Interviewer: How does a nanobody grip a site where greasy side chains lie beside charged ones that are costly to take out of water? That is the problem on the bifunctional DNA primase/polymerase from Lactococcus.

The target sequence, possibly a single domain, is: MTPKEQALNCINRGFSVIAGYPAGKSERAIIKGSSSGSLDEITVSEWFDEIPNRNIMINLRNSGLICFDLDQHQNGQNGRSVFSRLWNEHSEGEILSTYVEKTPTGNGLHVFFKVPKELFSQPIVRELADGVEIKTHFTPIYPSKRTDGDYIPLND

The starting nanobody is: QVQLQESGGGLVQAGGSLRLSCAASGRTFRGTAFAWFRQTPGKEREFVAAIFRPVGLQLYADSVKGRLTISRGNAKNTVSLQMNVLKPDDTAVYYCAAIKLYFVYHEYYWGQGTQVTVSS

Here is the predicted structure of the unmutated complex.
């Protein structure tokens, strides 16, 4: 899937899209002044027509999303293990069923949830637990790339 | 289908405390958040507090911060709202909601409500 195709799919789902720079920039590098994102097909098409291999970001707040950023080191008990423990404590055996991406370092995950607007009327803690962050602003998504790896969907 | 039952409402003096409880029957599902809303006659329902069930994340309206505490109840699929230092402005019908969260949408399931009355 091309960056443009994914961007148009996102706006069709009501997700506000931000165009980034091609791989080799920080994961948060975006077009100046675009951090609110866009739902406009013409605007979004122009961004990716100009530079087809731009990274894609989603404005989480304007899309009604939160993203759990799970930082997992190969040798440590960090974000993925902590999140699994919290899930097991609170979910009573329910299996996680939402959109998940593998982050470029290969050991991290982004776990996405659509949330009610009322949850965004309040400050949300940035760090829930060791290795478990909550992103509410914007984040890269598939098919974005970094020099150290790609954002890879683990499900649809 | 999820059904919700609130309990613990009643009459209390200003400065007093109440503990509301909400039990969900039927199958709950992953990504469920529980929330409390309140409503006075002639006004829209107002968000009070939520707990994002998967990881225990708690959120509060500014008007109740530091006074109300949402927590997981002792029984399966139960949520509680501990209400301290109550004010007359907290008088309302309190509704429990279960919110099924997905990547692209969410669904609300509402309880019947429980009256909280705070006398001055």
């Amino acid at each position: 899937m091309t960056p443009k195709e994914q961007a148009l799919n996102c706006i069709n789902r009501g997700f506000s899209v931000i165009a980034g720079y091609p791989a080799g920039k920080s994961e948060r590098a975006i077009i100046k002044g675009s951090s609110s994102g866009s739902l406009d097909e013409i605007t979004v098409s122009e961004w990716f027509d100009e530079i087809p291999n731009r990274n894609i970001m989603i404005n989480l707040r304007n899309s009604g999303l939160i993203c759990f950023d799970l930082d997992q080191h190969q040798n440590g008990q960090n974000g993925r293990s902590v999140f699994s423990r919290l899930w097991n404590e609170h979910s009573e055996g329910e299996i996680l069923s939402t959109y998940v991406e593998k982050t470029p370092t290969g050991n991290g995950l982004h776990v996405f949830f659509k949330v009610p607007k009322e949850l965004f009327s309040q400050p949300i803690v940035r760090e829930l637990a060791d290795g478990v962050e909550i992103k509410t602003h914007f984040t890269p998504i598939y098919p974005s790339k970094r020099t150290d790896g790609d954002y890879i969907p683990l499900n649809d | 289908q999820v059904q919700l039952q609130e309990s613990g409402g009643g009459l209390v003096q200003a400065g007093g405390s109440l503990r509301l409880s909400c039990a969900a029957s039927g199958r709950t599902f992953r990504g469920t958040a529980f929330a409390w809303f309140r409503q006075t006659p002639g006004k829209e329902r107002e968000f009070v507090a939520a707990i994002f069930r998967p990881v225990g994340l708690q959120l509060y309206a500014d008007s109740v911060k530091g006074r109300l505490t949402i927590s997981r109840g002792n029984a399966k699929n139960t949520v509680s709202l501990q209400m301290n230092v109550l004010k007359p402005d907290d008088t309302a019908v309190y509704y429990c909601a279960a919110i099924k969260l997905y990547f692209v949408y969410h669904e609300y399931y509402w309880g019947q409500g429980t009256q909280v009355t705070v006398s001055s």

Designer: All structures here are models, so every effect on binding is a prediction, not a measurement. Numbering runs sequentially along each chain, not by an antibody scheme. Each trial is compared with the reference, the best design so far.

Interviewer: The first trial is F52→Y + P54→G + F103→L. What do those residues touch?

Designer: In CDR2, F52 lies against the target's I66, F68 and F113, and P54 meets its W87 through packing and a backbone hydrogen bond. In CDR3, F103 contacts target F15, L65, Y99 and F112. Predicted affinity decreases sharply, and the model cannot place the variant reliably. An added hydroxyl, a looser backbone or a lost ring could each be responsible.

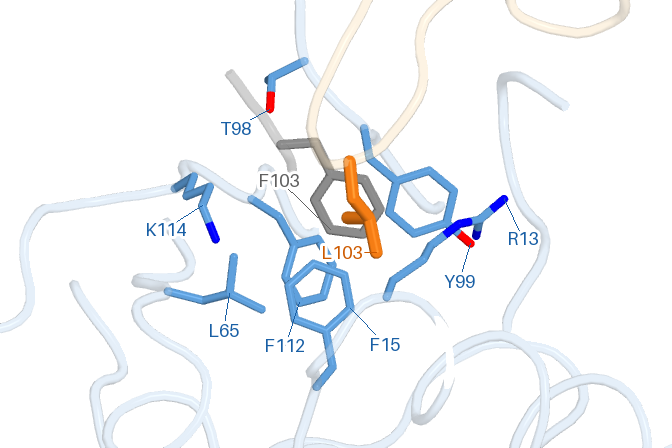
F103→L near target F15, L65, Y99 and F112, with the old side chain gray, the new one orange and target residues blue. In every panel, a dashed line is a polar contact in that particular model; the text counts only contacts that most of the models share.

Interviewer: What about L57→R alone?

Designer: L57, in CDR2, rests on the target's strand residue I134. The variant is far less likely to bind, by the model, and has no dependable pose. Arginine probably brings a charge into hydrophobic surroundings that cannot replace its water.

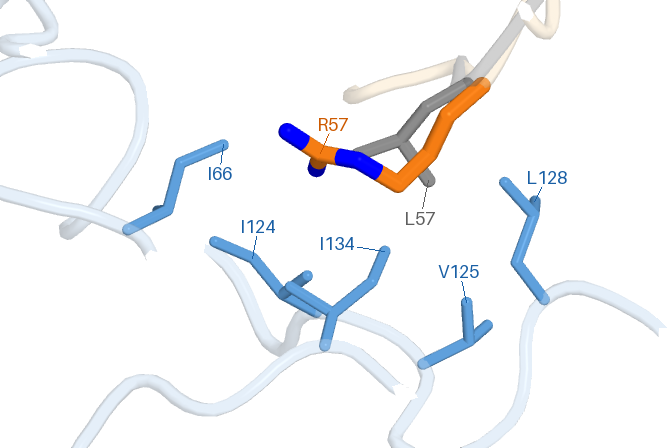
L57→R overlaid on the reference pose, near target I124, L128 and I134.

Interviewer: And F29→R + R53→N + V104→M?

Designer: F29, in CDR1, grazes target E94. R53, in CDR2, hydrogen bonds to the backbone of target H90 and S91 and pairs with E92. V104, in CDR3, touches target R13 and F15. The combination underperforms in silico. R29 and M104 keep their predecessors' contacts, but N53 only brushes H90, and the binder's R72 and N77 lose polar bonds to target E92. That suggests trouble around position 53, without isolating it.

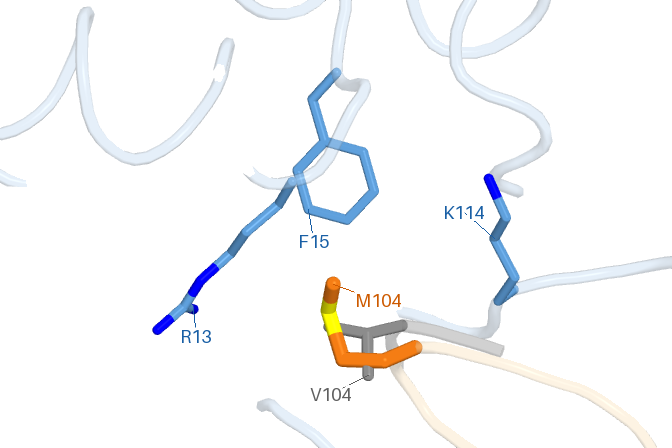
V104→M beside target R13, F15 and K114.

Interviewer: What happens with R53→D?

Designer: This replaces only the arginine that reaches the target's H90–E92 stretch. Predicted affinity decreases, and the placement becomes uncertain. Aspartate is short, cannot donate hydrogen bonds to backbone carbonyls, and is likely repelled by target E92.

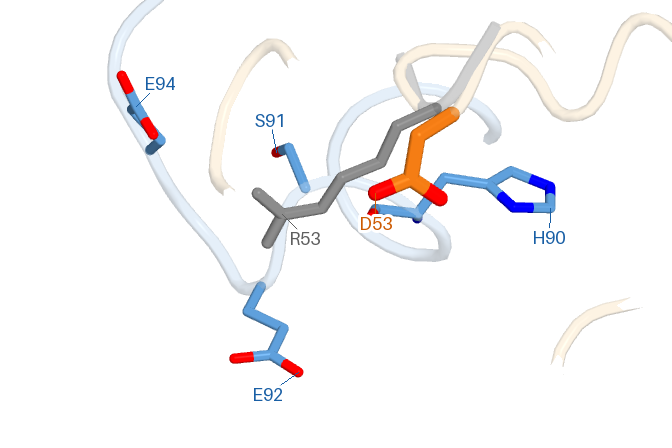
R53→D with target H90, S91, E92 and E94.

Interviewer: Next is F52→L + V55→R + L57→M.

Designer: All are in CDR2. F52 and L57 have the contacts described earlier, while V55 nestles among target F68, F83, L86 and L128. The variant underperforms badly in silico, with no trustworthy pose. A charge in V55's oily pocket is my main suspect, but the other replacements may contribute.

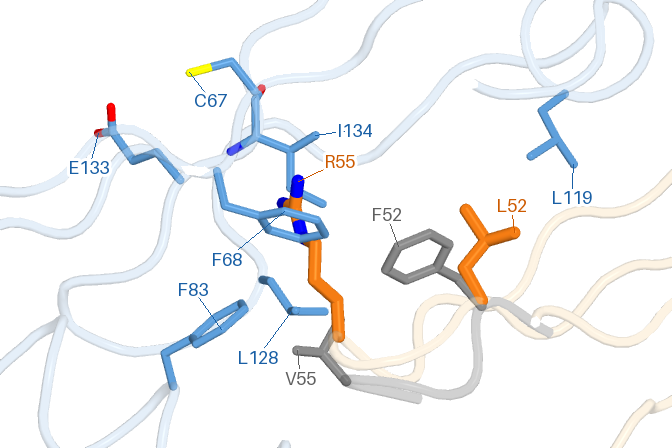
V55→R and F52→L overlaid on the reference pose, near target F68, F83, L128 and I134.

Interviewer: How does P54→V fare?

Designer: The proline sits against W87, on a target helix. With valine, the design is more likely to bind, by the model, and becomes the reference. V54 touches both L86 and W87 of the target, so a small branched side chain seems to suit this surface. Contacts shift elsewhere too: the binder's R72 gains target H90, while R53 loses its salt bridge in this model.

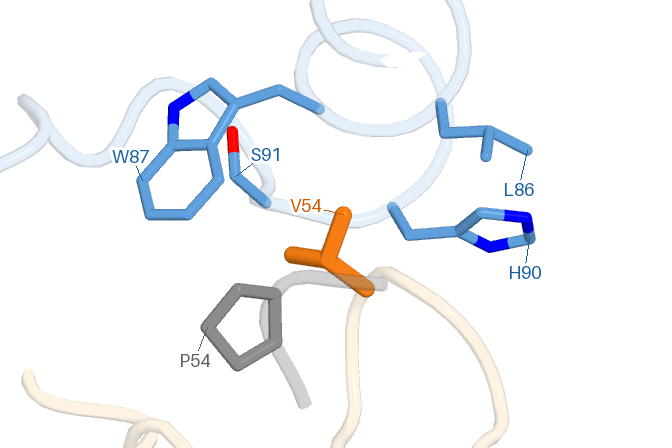
P54→V beside target L86, W87, H90 and S91.

Interviewer: With V54 in place, what about F103→D?

Designer: F103 sits among target F15, L65, Y99 and F112, and its backbone bonds to T98. Predicted affinity decreases steeply, and no convincing pose remains. Trading a ring for a carboxylate presumably sacrifices packing and puts charge in a largely aromatic pocket.

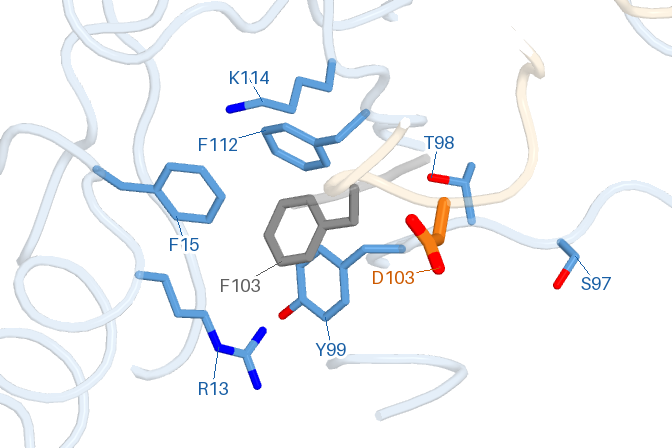
F103→D among target F15, T98, Y99 and F112.

Interviewer: And F52→T + V55→Q + Y108→L?

Designer: F52 now touches target I66, V55 touches F68, F83 and L128, and Y108, in CDR3, lies on target P116. By the model, this variant is much less likely to bind, and its position is unresolved. Making CDR2 more polar plausibly spoils its fit to the hydrophobic patch, though losing the Y108 ring could also matter.

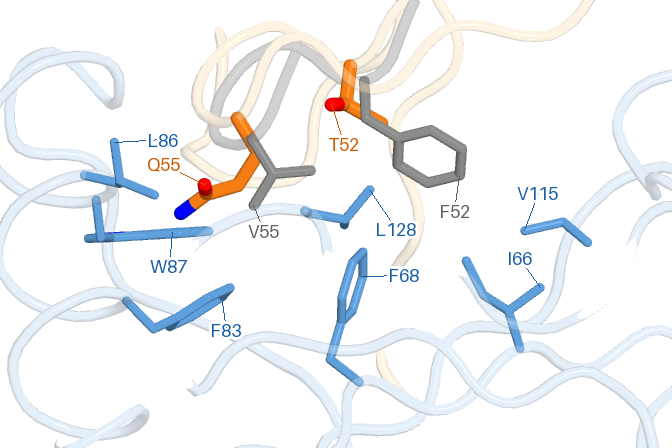
V55→Q and F52→T overlaid on the reference pose, near target I66, F68, F83 and L128.

Interviewer: What does V104→T do?

Designer: V104 contacts the target's R13 and F15. Threonine outperforms it in silico and joins the reference. It touches the same residues, while the binder's H106 gains packing on target K114 and V115 and some hydrophobic contacts elsewhere lapse. A valine-like shape with a hydroxyl may suit a spot that is partly charged and partly aromatic, although no new hydrogen bond appears to confirm that.

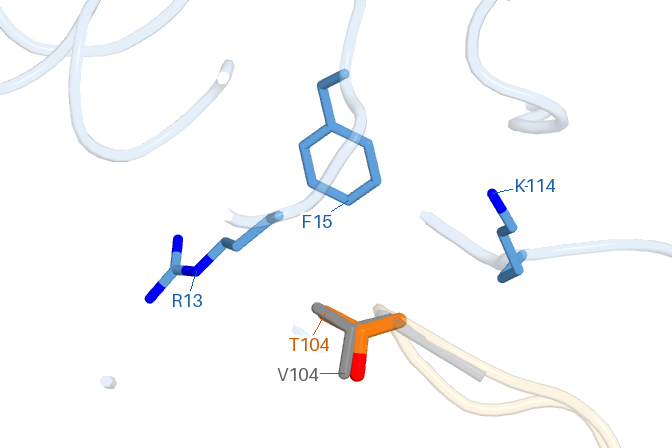
V104→T with target R13, F15 and K114.

Interviewer: Now V54→I?

Designer: V54 lies against target L86 and W87. Predicted affinity decreases with isoleucine. I54 keeps W87 but loses L86, and the binder's L57 and R72 lose target L128 and H90, respectively. The extra carbon may nudge the loop out of place, so valine stays.

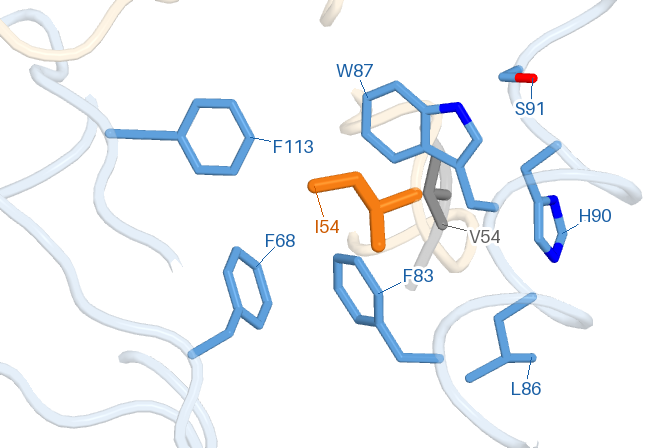
V54→I near target F83, L86, W87 and H90.

Interviewer: What about F29→G + T32→N + H106→Y?

Designer: In CDR1, F29 and T32 only skim target E94 and F113, respectively. H106, in CDR3, covers target K114, V115 and P116. The variant outperforms the reference in silico, so all three replacements carry forward. G29 and N32 remain marginal contacts, Y106 covers the same stretch, and the binder's R53 gains packing on target H90. A larger ring may cover that stretch better, but this trial cannot assign the credit.

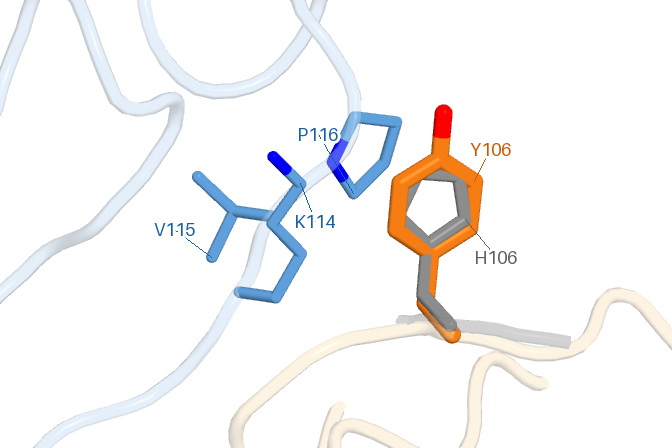
H106→Y against target K114, V115 and P116.

Interviewer: How about R53→K?

Designer: R53 here bonds to the backbone of target H90, touches H90 and S91, and forms a salt bridge with E92. Predicted affinity is essentially unchanged, so the reference keeps arginine. Lysine retains the H90 contacts without the salt bridge. Given the asparagine and aspartate results, a long, positive hydrogen-bond donor seems more important than that particular ion pair.

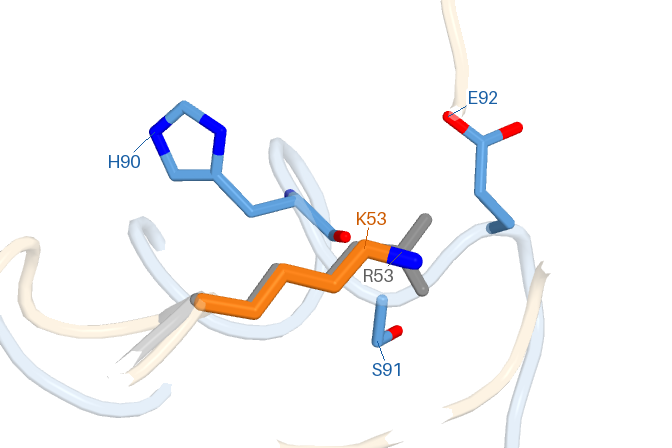
R53→K beside target H90, S91 and E92.

Interviewer: Next, Y105→P.

Designer: Y105, in CDR3, makes only glancing contact with target K114. The variant is far less likely to bind, by the model. P105 has no persistent target contact, and several CDR2 contacts rearrange. So little direct contact is lost that I suspect the backbone: proline removes an amide hydrogen and restricts the loop between T104 and Y106.

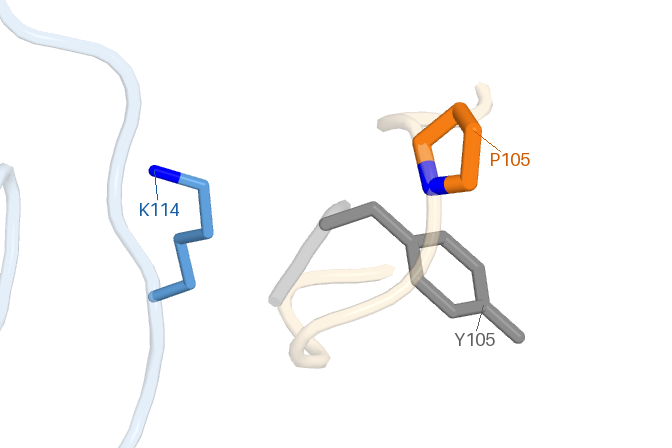
Y105→P near target K114.

Interviewer: And Y105→L?

Designer: It replaces the same tyrosine at the edge of target K114. The variant performs about equally in silico, and the reference stands. Leucine also just brushes K114. The ring therefore looks dispensable, which supports a backbone explanation for proline's effect.

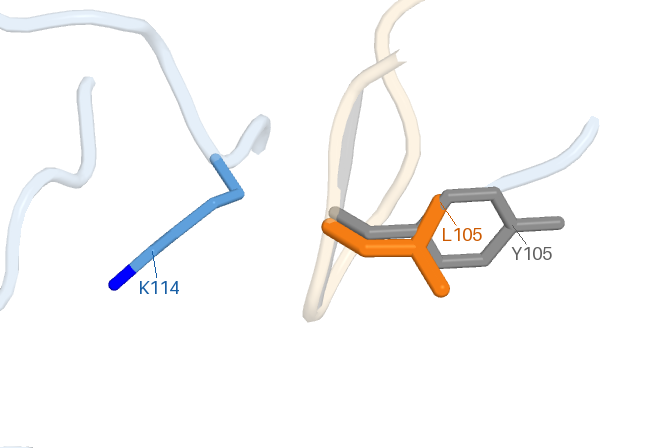
Y105→L near target K114.

Interviewer: What about Y102→Q?

Designer: Y102, also in CDR3, forms a backbone-to-backbone hydrogen bond with target K114. The variant is about as likely to bind, by the model, and tyrosine is retained. Q102 keeps that bond, which probably explains the tolerance, even though the binder's K100 loses a salt bridge with target E94.

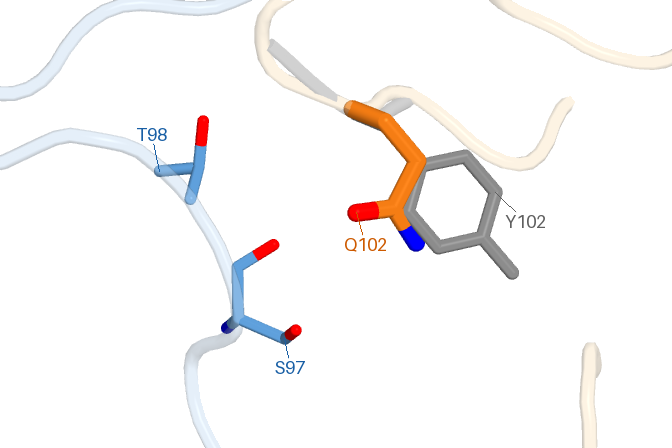
Y102→Q beside target S97 and T98.

Interviewer: What follows from Y106→S?

Designer: Y106 spans the target's K114, V115 and P116. Predicted affinity decreases greatly. Serine hydrogen bonds to the K114 backbone but packs only against P116. The new bond apparently cannot make up for the surface that the ring covered.

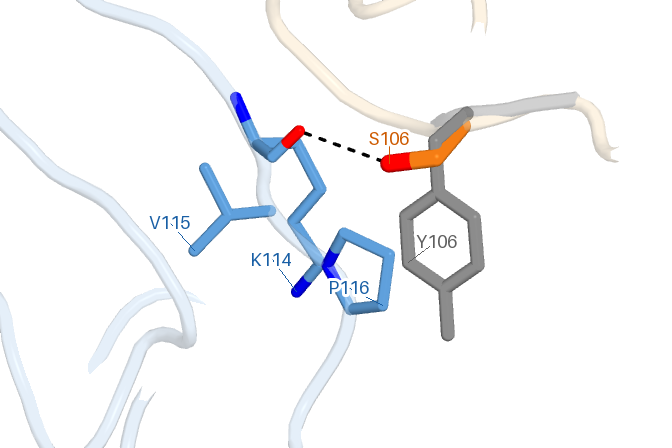
Y106→S with target K114, V115 and P116.

Interviewer: And Y106→V?

Designer: Again the starting point is the ring across target K114 to P116. Valine underperforms in silico, though less severely than serine. It still touches that whole stretch, but the binder's T104 loses target R13 and F15, and Y108 loses its hydrogen bond to target E118. A broad ring may help seat the neighboring CDR3 residues as well as itself.

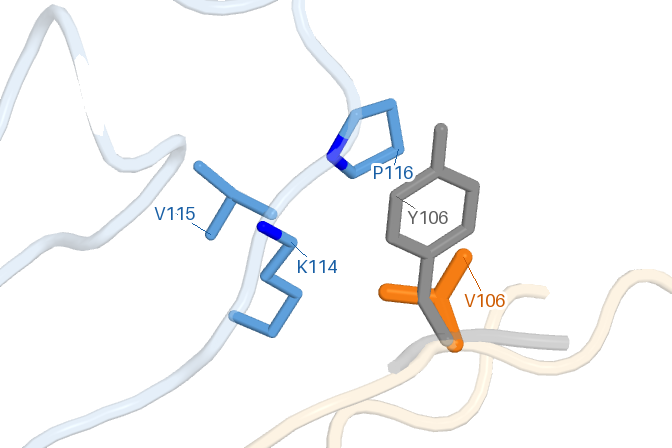
Y106→V with target K114, V115 and P116.

Interviewer: What about F52→Y + R53→E + L101→I?

Designer: F52 currently contacts target I66 and L119, R53 engages H90 through E92, and L101, in CDR3, rests on target F113 and V115. The variant falls far below the reference in silico, without a credible pose. Glutamate near target E92 fits the earlier difficulty with aspartate, but the added hydroxyl at 52 or altered branching at 101 could add to it.

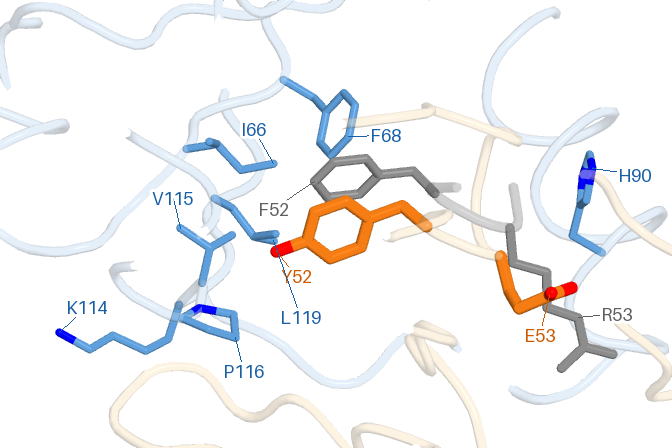
F52→Y and R53→E near target I66, H90 and L119.

Interviewer: Which design comes out best overall?

Designer: The one carrying F29→G + T32→N + P54→V + V104→T + H106→Y. It is far more likely to bind than the starting nanobody, by the model, and its interface is predicted with confidence.

Its sequence is: QVQLQESGGGLVQAGGSLRLSCAASGRTGRGNAFAWFRQTPGKEREFVAAIFRVVGLQLYADSVKGRLTISRGNAKNTVSLQMNVLKPDDTAVYYCAAIKLYFTYYEYYWGQGTQVTVSS

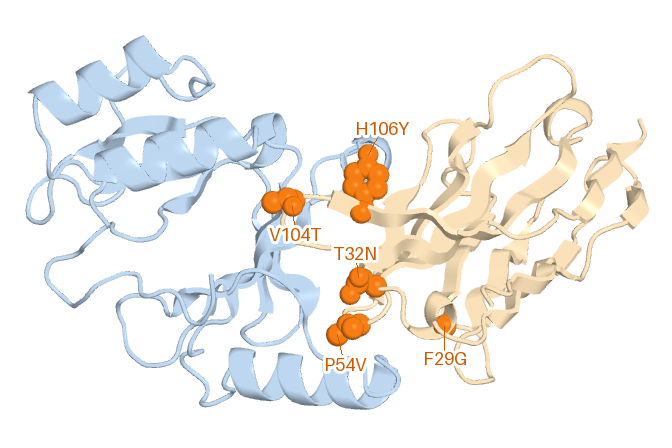
The final complex, with the target pale blue, the binder pale orange and side chains that differ from the start as orange spheres.

Interviewer: So what does this target want from a binder?

Designer: The predictions favor a hydrophobic CDR2, with F52, V54, V55 and L57 against the target's I66, F68, F83, L86, W87, I124 and L128. Valine is preferred to proline or isoleucine at 54, and arginine is disfavored at 57. Positions 52 and 55 change only in combinations, so the case for them is less direct. At 53, the models favor arginine or lysine, reaching the backbone of target H90.

In CDR3, they favor phenylalanine at 103 among the target's aromatic residues, threonine at 104 beside target R13 and F15, and tyrosine at 106 across target K114 to P116. Position 102 seems to contribute through its backbone and accepts glutamine, while 105 accepts leucine. The predictions argue against charge in the hydrophobic pockets, acidic residues at 53, proline at 105 and small side chains at 106.